The nanobody covered a patch of 6-phosphogluconolactonase from Protostomia where several helices meet a strand and a set of loops. Glycine-rich stretches expose backbone there, among charged side chains of both signs. Every structure and outcome below was computed from models of the complex, and none was measured.

Target sequence: MSQPTLKIVEKVLGSKDELAKELAQLIERAAAEAIKDRGLFTIGLSGGSLIKFVCNEVPSITTDWSSWRLLLCDERMVPLTSPDSTLAAYIDGLVSATPLTQQQFLAVDTDKTAAEAATLYEQKIRELCGDSSASLPVLDLLLLGVGPDGHTASLFPGHPLLGEKTAWVAAITDSPKPPPSRVTLTLPVINSARCCVLALSGAEKADMIKRLRRERDSPVCADHLPASMVRPYNGELVWLLDAAAAAV

Starting nanobody sequence: QVQLVESGGGLVQAGGSLRLSCAASGLTDSLYDTGWFRQAPGKEREFVAAIFWRGFTHYADSVKGRFTISRDNSKNTQYLQMNSLKPEDTAVYYCAATDWDDYYDQSDFEYWGQGTQVTVSS

Structure prediction before any mutation:
């Protein structure tokens, strides 16, 4: 069969600083390719340690910033004035340090109910992608963190949202981590991306990563950790680890 | 290697004050947030306070208005000023560091100090 197979790349970097630099180079290459081939670069951002990795290194890359369209892989249903706002963190750390503007972000309407916000966010992604004949969007690059419990985006171990097959965006109101109300991309959307990056850093994640490696090597099953269910259907998967997380 | 070293603990009368220090080595200031947890005898470790790399602070309800966290980036040191101390504040206080943005759960913290004892007499 001549169909492409999933490309899986794992890179272990000596430190969080080296991981952040490698991530910035990966983003620069993905942006250049997307802009050359399609005229725009669509990137999904996550909270957590990724905020620091992106904000510290990405402002120094060379790219056509005006061609960037940015979204969040998940977002807390809180106002921009909250320390828990993922969008606010990227406005403060990335937008302020680059030619990017806030208007280049597809924002979650956090003043709505989670259900209303999810519907509106899905609409914004549909408008961005432009191809109404597609059942799933094709985003260029998604940056995903992984919590110590193995969650990614706002997809938590054992949560019913892991079984979502058709919705692009879902609301969650029972997140086990505060705040409880969130909007998240679903696994079908995550797995339709051209490239997904999992950033895995810190020694406290080492045992969870051993489990992710075992699950990565086997077919997806219902009791797998959410991060091991990230397997782009027609794209590339990159794991970026620091040495502490890799336990080496 | 990252190391966190607490100091400034001791015995103090109720209503008194102490200032704890946490000196860090092996961290880069741009990637880590720091904070404090405490553990009383027979109890689980609980969150006290954190200071984010962006300058936001967060406090447990039990210490709001009495405790203040701050940092001196030039010395790679953060401080917990504890005022109006109560016997209920008696605990071993641990400095911790994380690059994860959920500060309520000790499983979110990567690095820990050895702890410093604070005892508040009635």
């Amino acid at each position: 069969m001549s169909q492409p197979t999933l490309k899986i790349v794992e890179k272990v970097l000596g430190s969080k600083d080296e991981l952040a630099k490698e991530l910035a180079q990966l983003i620069e290459r993905a942006a250049a390719e997307a802009i050359k081939d399609r005229g725009l670069f669509t990137i999904g951002l996550s909270g957590g340690s990724l905020i620091k990795f992106v904000c510290n290194e990405v402002p120094s890359i060379t790219t056509d910033w005006s061609s960037w369209r940015l979204l969040l892989c998940d977002e807390r249903m809180v106002p921009l004035t909250s320390p828990d706002s993922t969008l606010a963190a990227y406005i403060d750390g990335l937008v302020s340090a680059t030619p990017l503007t806030q208007q280049q972000f597809l924002a979650v309407d956090t003043d709505k109910t989670a259900a209303e916000a999810a519907t509106l966010y899905e609409q914004k992604i549909r408008e961005l992608c432009g191809d109404s004949s597609a059942s799933l969007p094709v985003l260029d690059l998604l940056l995903l963190g992984v919590g110590p419990d193995g969650h990614t985006a706002s997809l938590f171990p054992g949560h019913p949202l892991l079984g979502e097959k058709t919705a692009w965006v879902a609301a969650i109101t029972d997140s086990p981590k505060p705040p409880p109300s969130r909007v998240t991309l679903t696994l079908p959307v995550i797995n339709s991306a051209r490239c997904c990056v999992l950033a895995l850093s810190g020694a406290e994640k080492a045992d969870m990563i051993k489990r992710l490696r075992r699950e990565r090597d086997s077919p997806v099953c219902a009791d797998h950790l959410p991060a091991s269910m990230v397997r782009p259907y027609n794209g590339e998967l990159v794991w970026l680890l620091d040495a502490a997380a890799a336990a080496v | 290697q990252v190391q966190l070293v607490e100091s400034g603990g001791g015995l103090v009368q109720a209503g008194g004050s102490l200032r704890l220090s946490c000196a860090a080595s092996g961290l880069t200031d741009s990637l880590y947030d720091t904070g404090w947890f405490r553990q009383a005898p027979g109890k689980e470790r609980e969150f006290v306070a954190a200071i984010f790399w962006r300058g936001f602070t967060h406090y447990a309800d039990s210490v709001k208005g009495r405790f203040t966290i701050s940092r001196d980036n030039s010395k790679n040191t953060q401080y917990l000023q504890m005022n109006s101390l109560k016997p209920e504040d008696t605990a071993v206080y641990y400095c911790a560091a994380t690059d994860w943005d959920d500060y309520y759960d000790q499983s979110d913290f990567e690095y820990w100090g050895q702890g410093t004892q604070v005892t508040v007499s009635s």

Residues are numbered sequentially along each chain, with no antibody numbering scheme. At the start, the binder's CDR1 lay against target Lys16 and Lys52, CDR2 reached toward Pro83 and Asp92, and the acidic CDR3 met Lys16, Arg76 and Lys177.

The first trial, Trp53Val in CDR2, was computed to be unfavorable. The tryptophan had rested against target Lys52, and the valine variant could not be placed reliably. A short branched side chain may have covered the lysine's hydrocarbon stem less well.

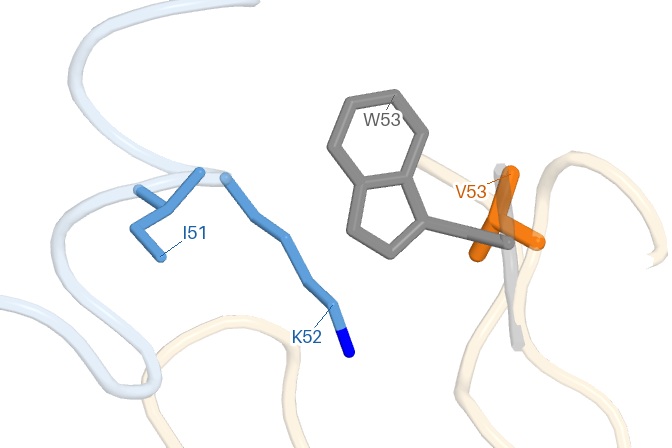
Trp53Val laid onto the earlier pose near Ile51 and Lys52, with the old side chain gray, the new one orange and target residues blue. Only one of the repeated predictions is pictured each time, with dashes for its possible hydrogen bonds; a bond that most other predictions lack is treated as absent in the text.

Phe52Thr, also in CDR2, strengthened predicted binding. The phenylalanine had only grazed target Pro83, and threonine made no lasting contact. Binder Arg54 gained packing on target Ala88 and binder Asp101 on Gly47, although binder Asp105 lost its salt bridge to Lys177. Removing the ring perhaps let the loops settle differently. This variant became the running best.

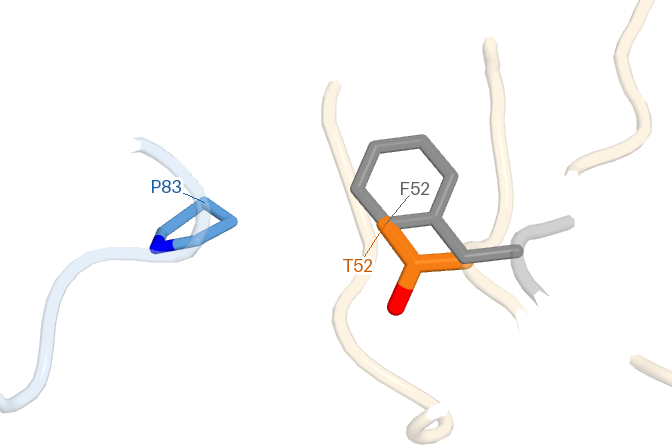
Phe52Thr beside target Pro83.

Pairing Leu31Phe in CDR1 with Tyr104Trp in CDR3 left predicted binding essentially unchanged. Phenylalanine kept leucine's contact with target Lys52 and added Cys55 and Asn56, while tryptophan lay on Pro178 as tyrosine had. The wider contact brought no net gain, and neither substitution was kept.

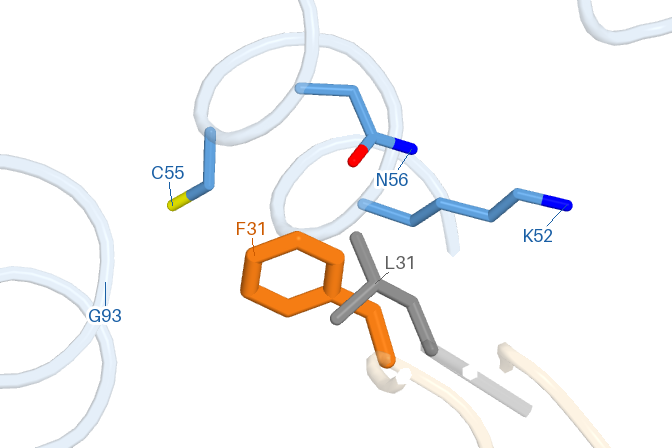
Leu31Phe near target Lys52, Cys55 and Asn56.

With Ser30Asp in CDR1, predicted binding was weaker. Neither side chain touched the target consistently, so the contacts do not explain the loss.

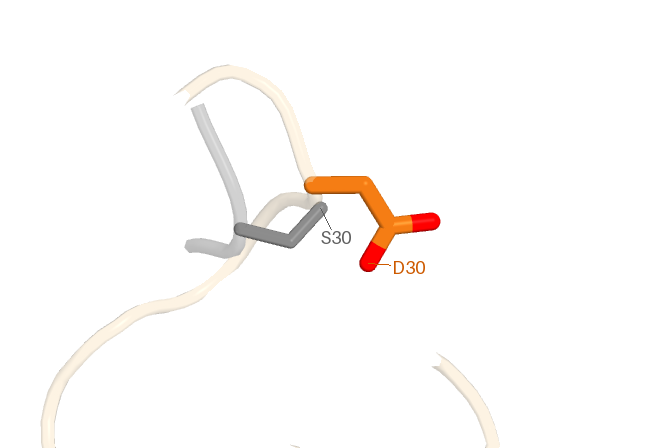
Ser30Asp, with no target residue close enough to draw.

The next trial combined His58Ala in CDR2 with Asp108Ser in CDR3 and was computed to be favorable. Position 58 had no stable target contact before or after. Asp108 had formed a salt bridge with target Lys177, whereas serine merely brushed Pro148 and Glu204, and binder Asp105 took up the lysine again. One nearby carboxylate may have been enough for that charge, but neither substitution can be credited alone. Both entered the running best.

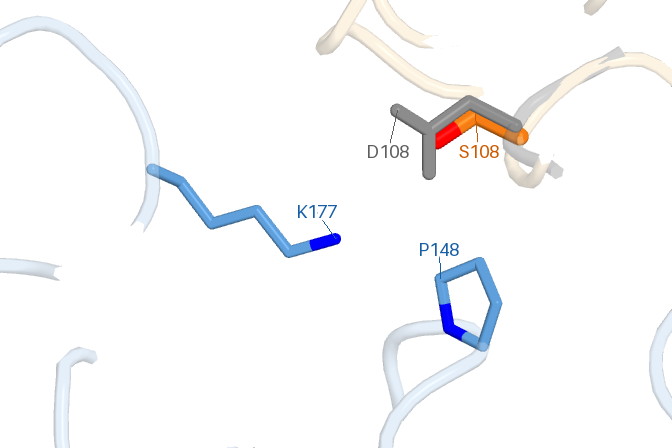
Asp108Ser near target Pro148 and Lys177.

Predicted binding grew stronger with Trp53Tyr in CDR2. Tryptophan had by then been touching target Ile51, Lys52 and Ala89, and tyrosine retained only Lys52. Binder Phe56 also lost contact with target Thr81, and binder Asp99 its packing on Ser49. The smaller ring may have fitted more comfortably along the lysine, though the contacts alone do not account for the gain. Tyr53 was carried forward.

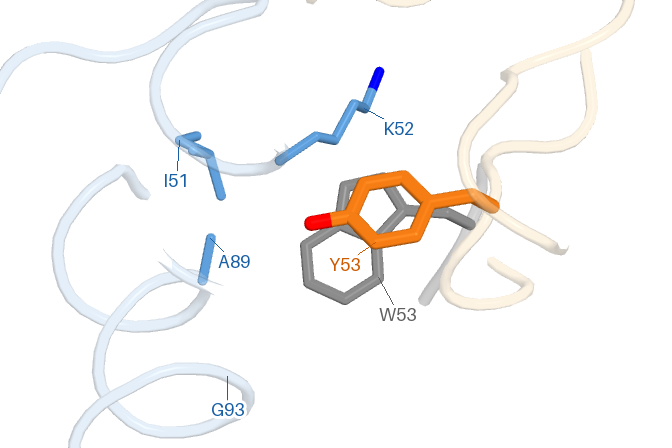
Trp53Tyr near target Ile51, Lys52 and Ala89.

Asp33Leu in CDR1 made predicted binding much weaker. The aspartate had only lightly touched target Lys52 in the running best, yet the leucine variant yielded no trustworthy pose. Asp33 had formed a salt bridge with that lysine in the starting design, so its charge may still have mattered, or it may have supported the loop's shape.

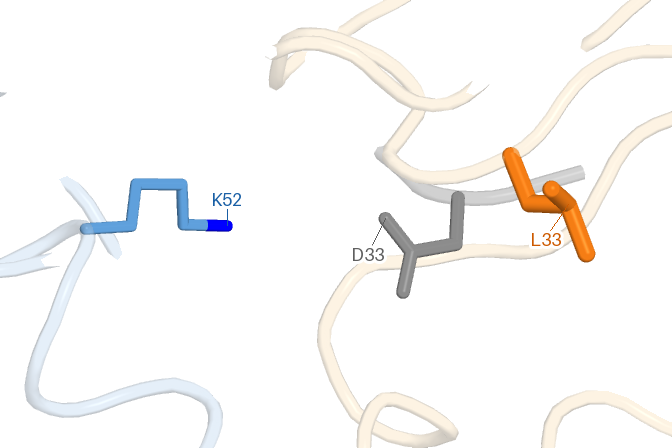
Asp33Leu beside target Lys52.

Leu31Phe in CDR1 together with Tyr53Val in CDR2 was computed to be roughly neutral. Leu31 had packed on target Lys52 and made a backbone hydrogen bond to it, while phenylalanine lay against Lys16, Asp17 and Phe53. Valine gave up tyrosine's contact with Lys52, but binder Asp33 regained its salt bridge there. Such rearrangements may have offset the missing ring, making valine tolerable in this setting. The running best stood.

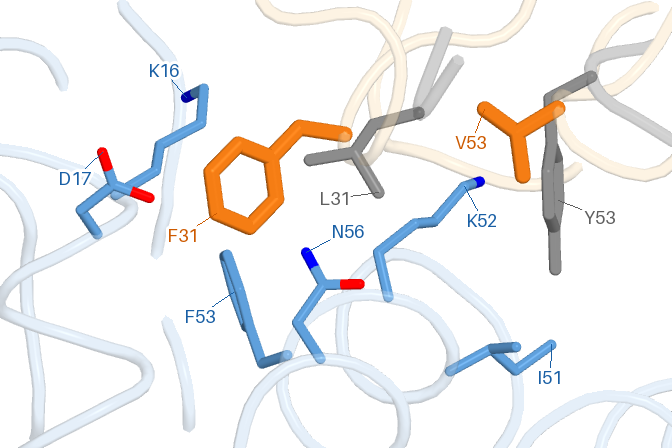
Leu31Phe and Tyr53Val near target Lys16, Asp17, Lys52 and Phe53.

Phe56Arg in CDR2 with Asp105Leu in CDR3 was computed to be strongly unfavorable. Arginine kept phenylalanine's contact with target Pro83, hydrogen-bonded to the backbone of Leu80, Thr81 and Ser82, and paired with Asp92. Leucine traded aspartate's salt bridge with Lys177 for contacts with Pro83 and Asp84. The whole binder shifted, and its Leu31 lost packing on Lys52 and its Tyr32 a hydrogen bond to Lys16. The new contacts apparently failed to repay these losses, though the blame cannot be divided between the substitutions.

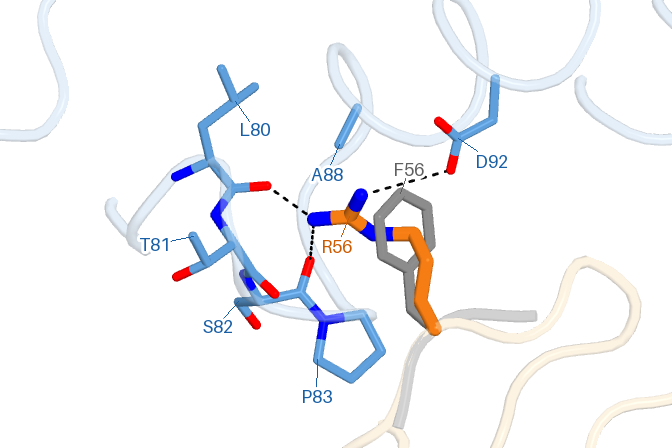
Phe56Arg, with the old binder laid onto the new pose, near target Leu80 through Pro83 and Asp92.

Predicted binding fell sharply with Thr28Asp in CDR1 plus Asp101Ala in CDR3. Thr28 had made no persistent contact, whereas Asp101 had hydrogen-bonded to the backbone of target Gly48 and formed a salt bridge with Arg76 on the strand. The variant found no dependable pose. Losing that carboxylate is a plausible cause, but it was never tested alone.

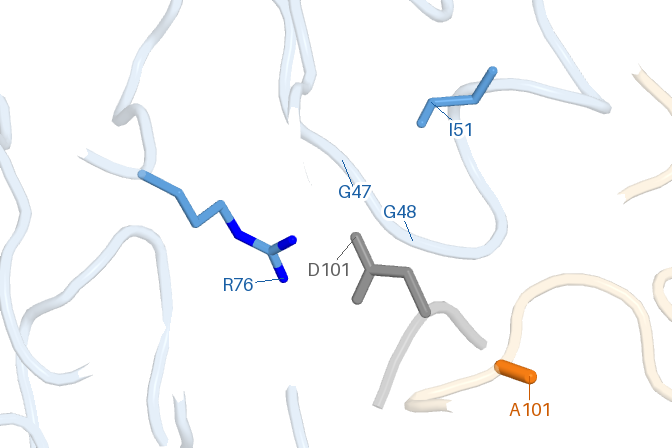
Asp101Ala near target Gly47, Gly48 and Arg76.

Phe56Val in CDR2 was computed to be unfavorable. Both side chains touched target Pro83, but a flat ring probably covered the proline better. Farther away, binder Leu31 lost its backbone hydrogen bond to Lys52 and binder Asp99 its packing there, despite new contacts elsewhere.

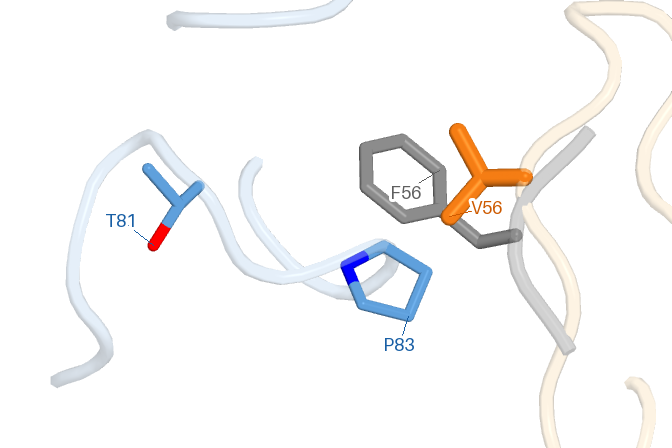
Phe56Val near target Thr81 and Pro83.

Trp100Phe in CDR3 weakened predicted binding. Tryptophan had spread across target Gly48, Ser49, Gly145, Val146 and Gly147, and phenylalanine no longer reached Ser49 or Gly145. Glycines let a ring lie close to the backbone, so the broader indole probably suited this surface better.

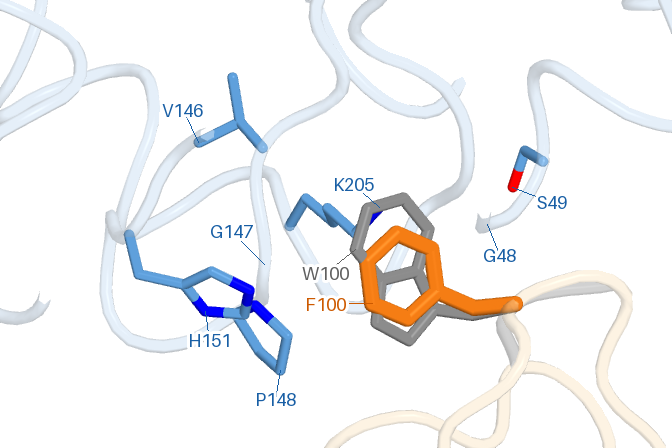
Trp100Phe near target Gly48, Ser49, Val146 and Gly147.

On its own, Tyr104Trp in CDR3 gave weaker predicted binding. Tyrosine had no regular contact in the running best, while tryptophan reached target Lys177 and Pro178. Binder Leu31, however, lost its backbone hydrogen bond to Lys52, so the added bulk may have unsettled the fit elsewhere.

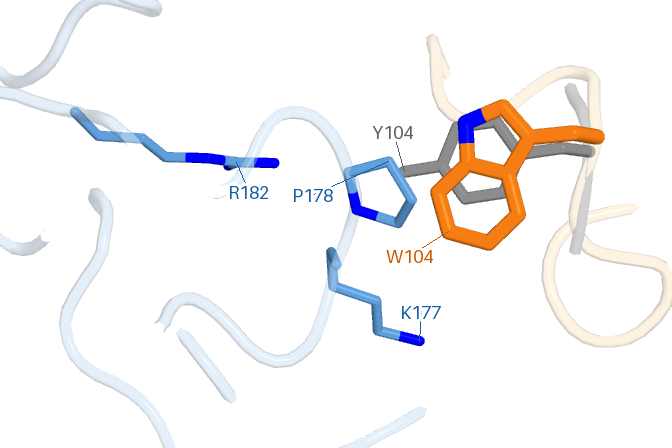
Tyr104Trp near target Lys177 and Pro178.

Glu110Tyr in CDR3 proved highly unfavorable in the computation. The glutamate had formed a salt bridge with target Lys16, hydrogen-bonded to the backbone of Ala203 and lain against Gly202 and Glu204. With tyrosine, no convincing pose emerged. Those interactions seem to have outweighed any repulsion from Glu204, and a bulky neutral ring was presumably a poor replacement.

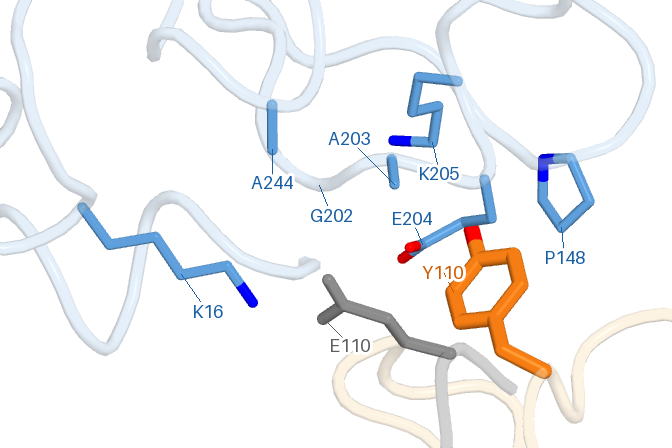
Glu110Tyr near target Lys16, Gly202, Ala203 and Glu204.

For Arg54Val in CDR2, predicted binding was far weaker. Arginine had packed on target Ala89 and formed a salt bridge with Asp92, while valine still touched Asp92 but had no charge to offer. Binder Asp102 also lost its salt bridge to Arg76. Arginine's length and charge probably helped hold this side of the interface in place.

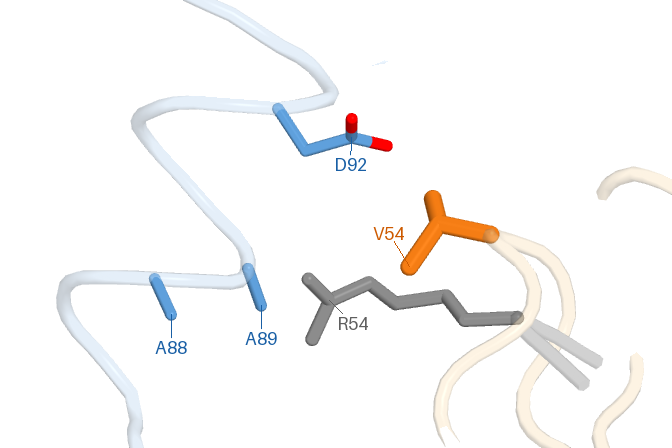
Arg54Val near target Ala88, Ala89 and Asp92.

The best design overall carried Phe52Thr, Trp53Tyr, His58Ala and Asp108Ser. Its predicted binding was far stronger than that of the start, with moderate confidence in the modelled interface.

Final nanobody sequence: QVQLVESGGGLVQAGGSLRLSCAASGLTDSLYDTGWFRQAPGKEREFVAAITYRGFTAYADSVKGRFTISRDNSKNTQYLQMNSLKPEDTAVYYCAATDWDDYYDQSSFEYWGQGTQVTVSS

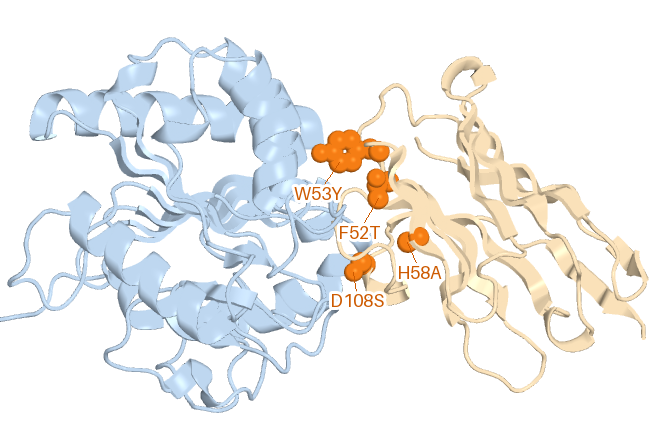
The final complex, with the target pale blue, the binder pale orange and side chains that differ from the start as orange spheres.

The predictions favor a binder that answers this target's charges with well-placed partners: carboxylates at 99 and 110 for Lys16, at 101 and 102 for Arg76 and at 105 for Lys177, and arginine at 54 for Asp92. Of these, only 54 and 110 were tested singly. They also favor aspartate at 33 and tyrosine at 53 near target Lys52, tryptophan at 100 over the glycine-rich loops, phenylalanine at 56 on Pro83, and the smaller threonine at 52. They argue against replacing these charged residues with hydrophobic ones, shrinking the rings at 56 and 100, placing an acid at 30, or adding bulk at 104 simply to touch more of the target.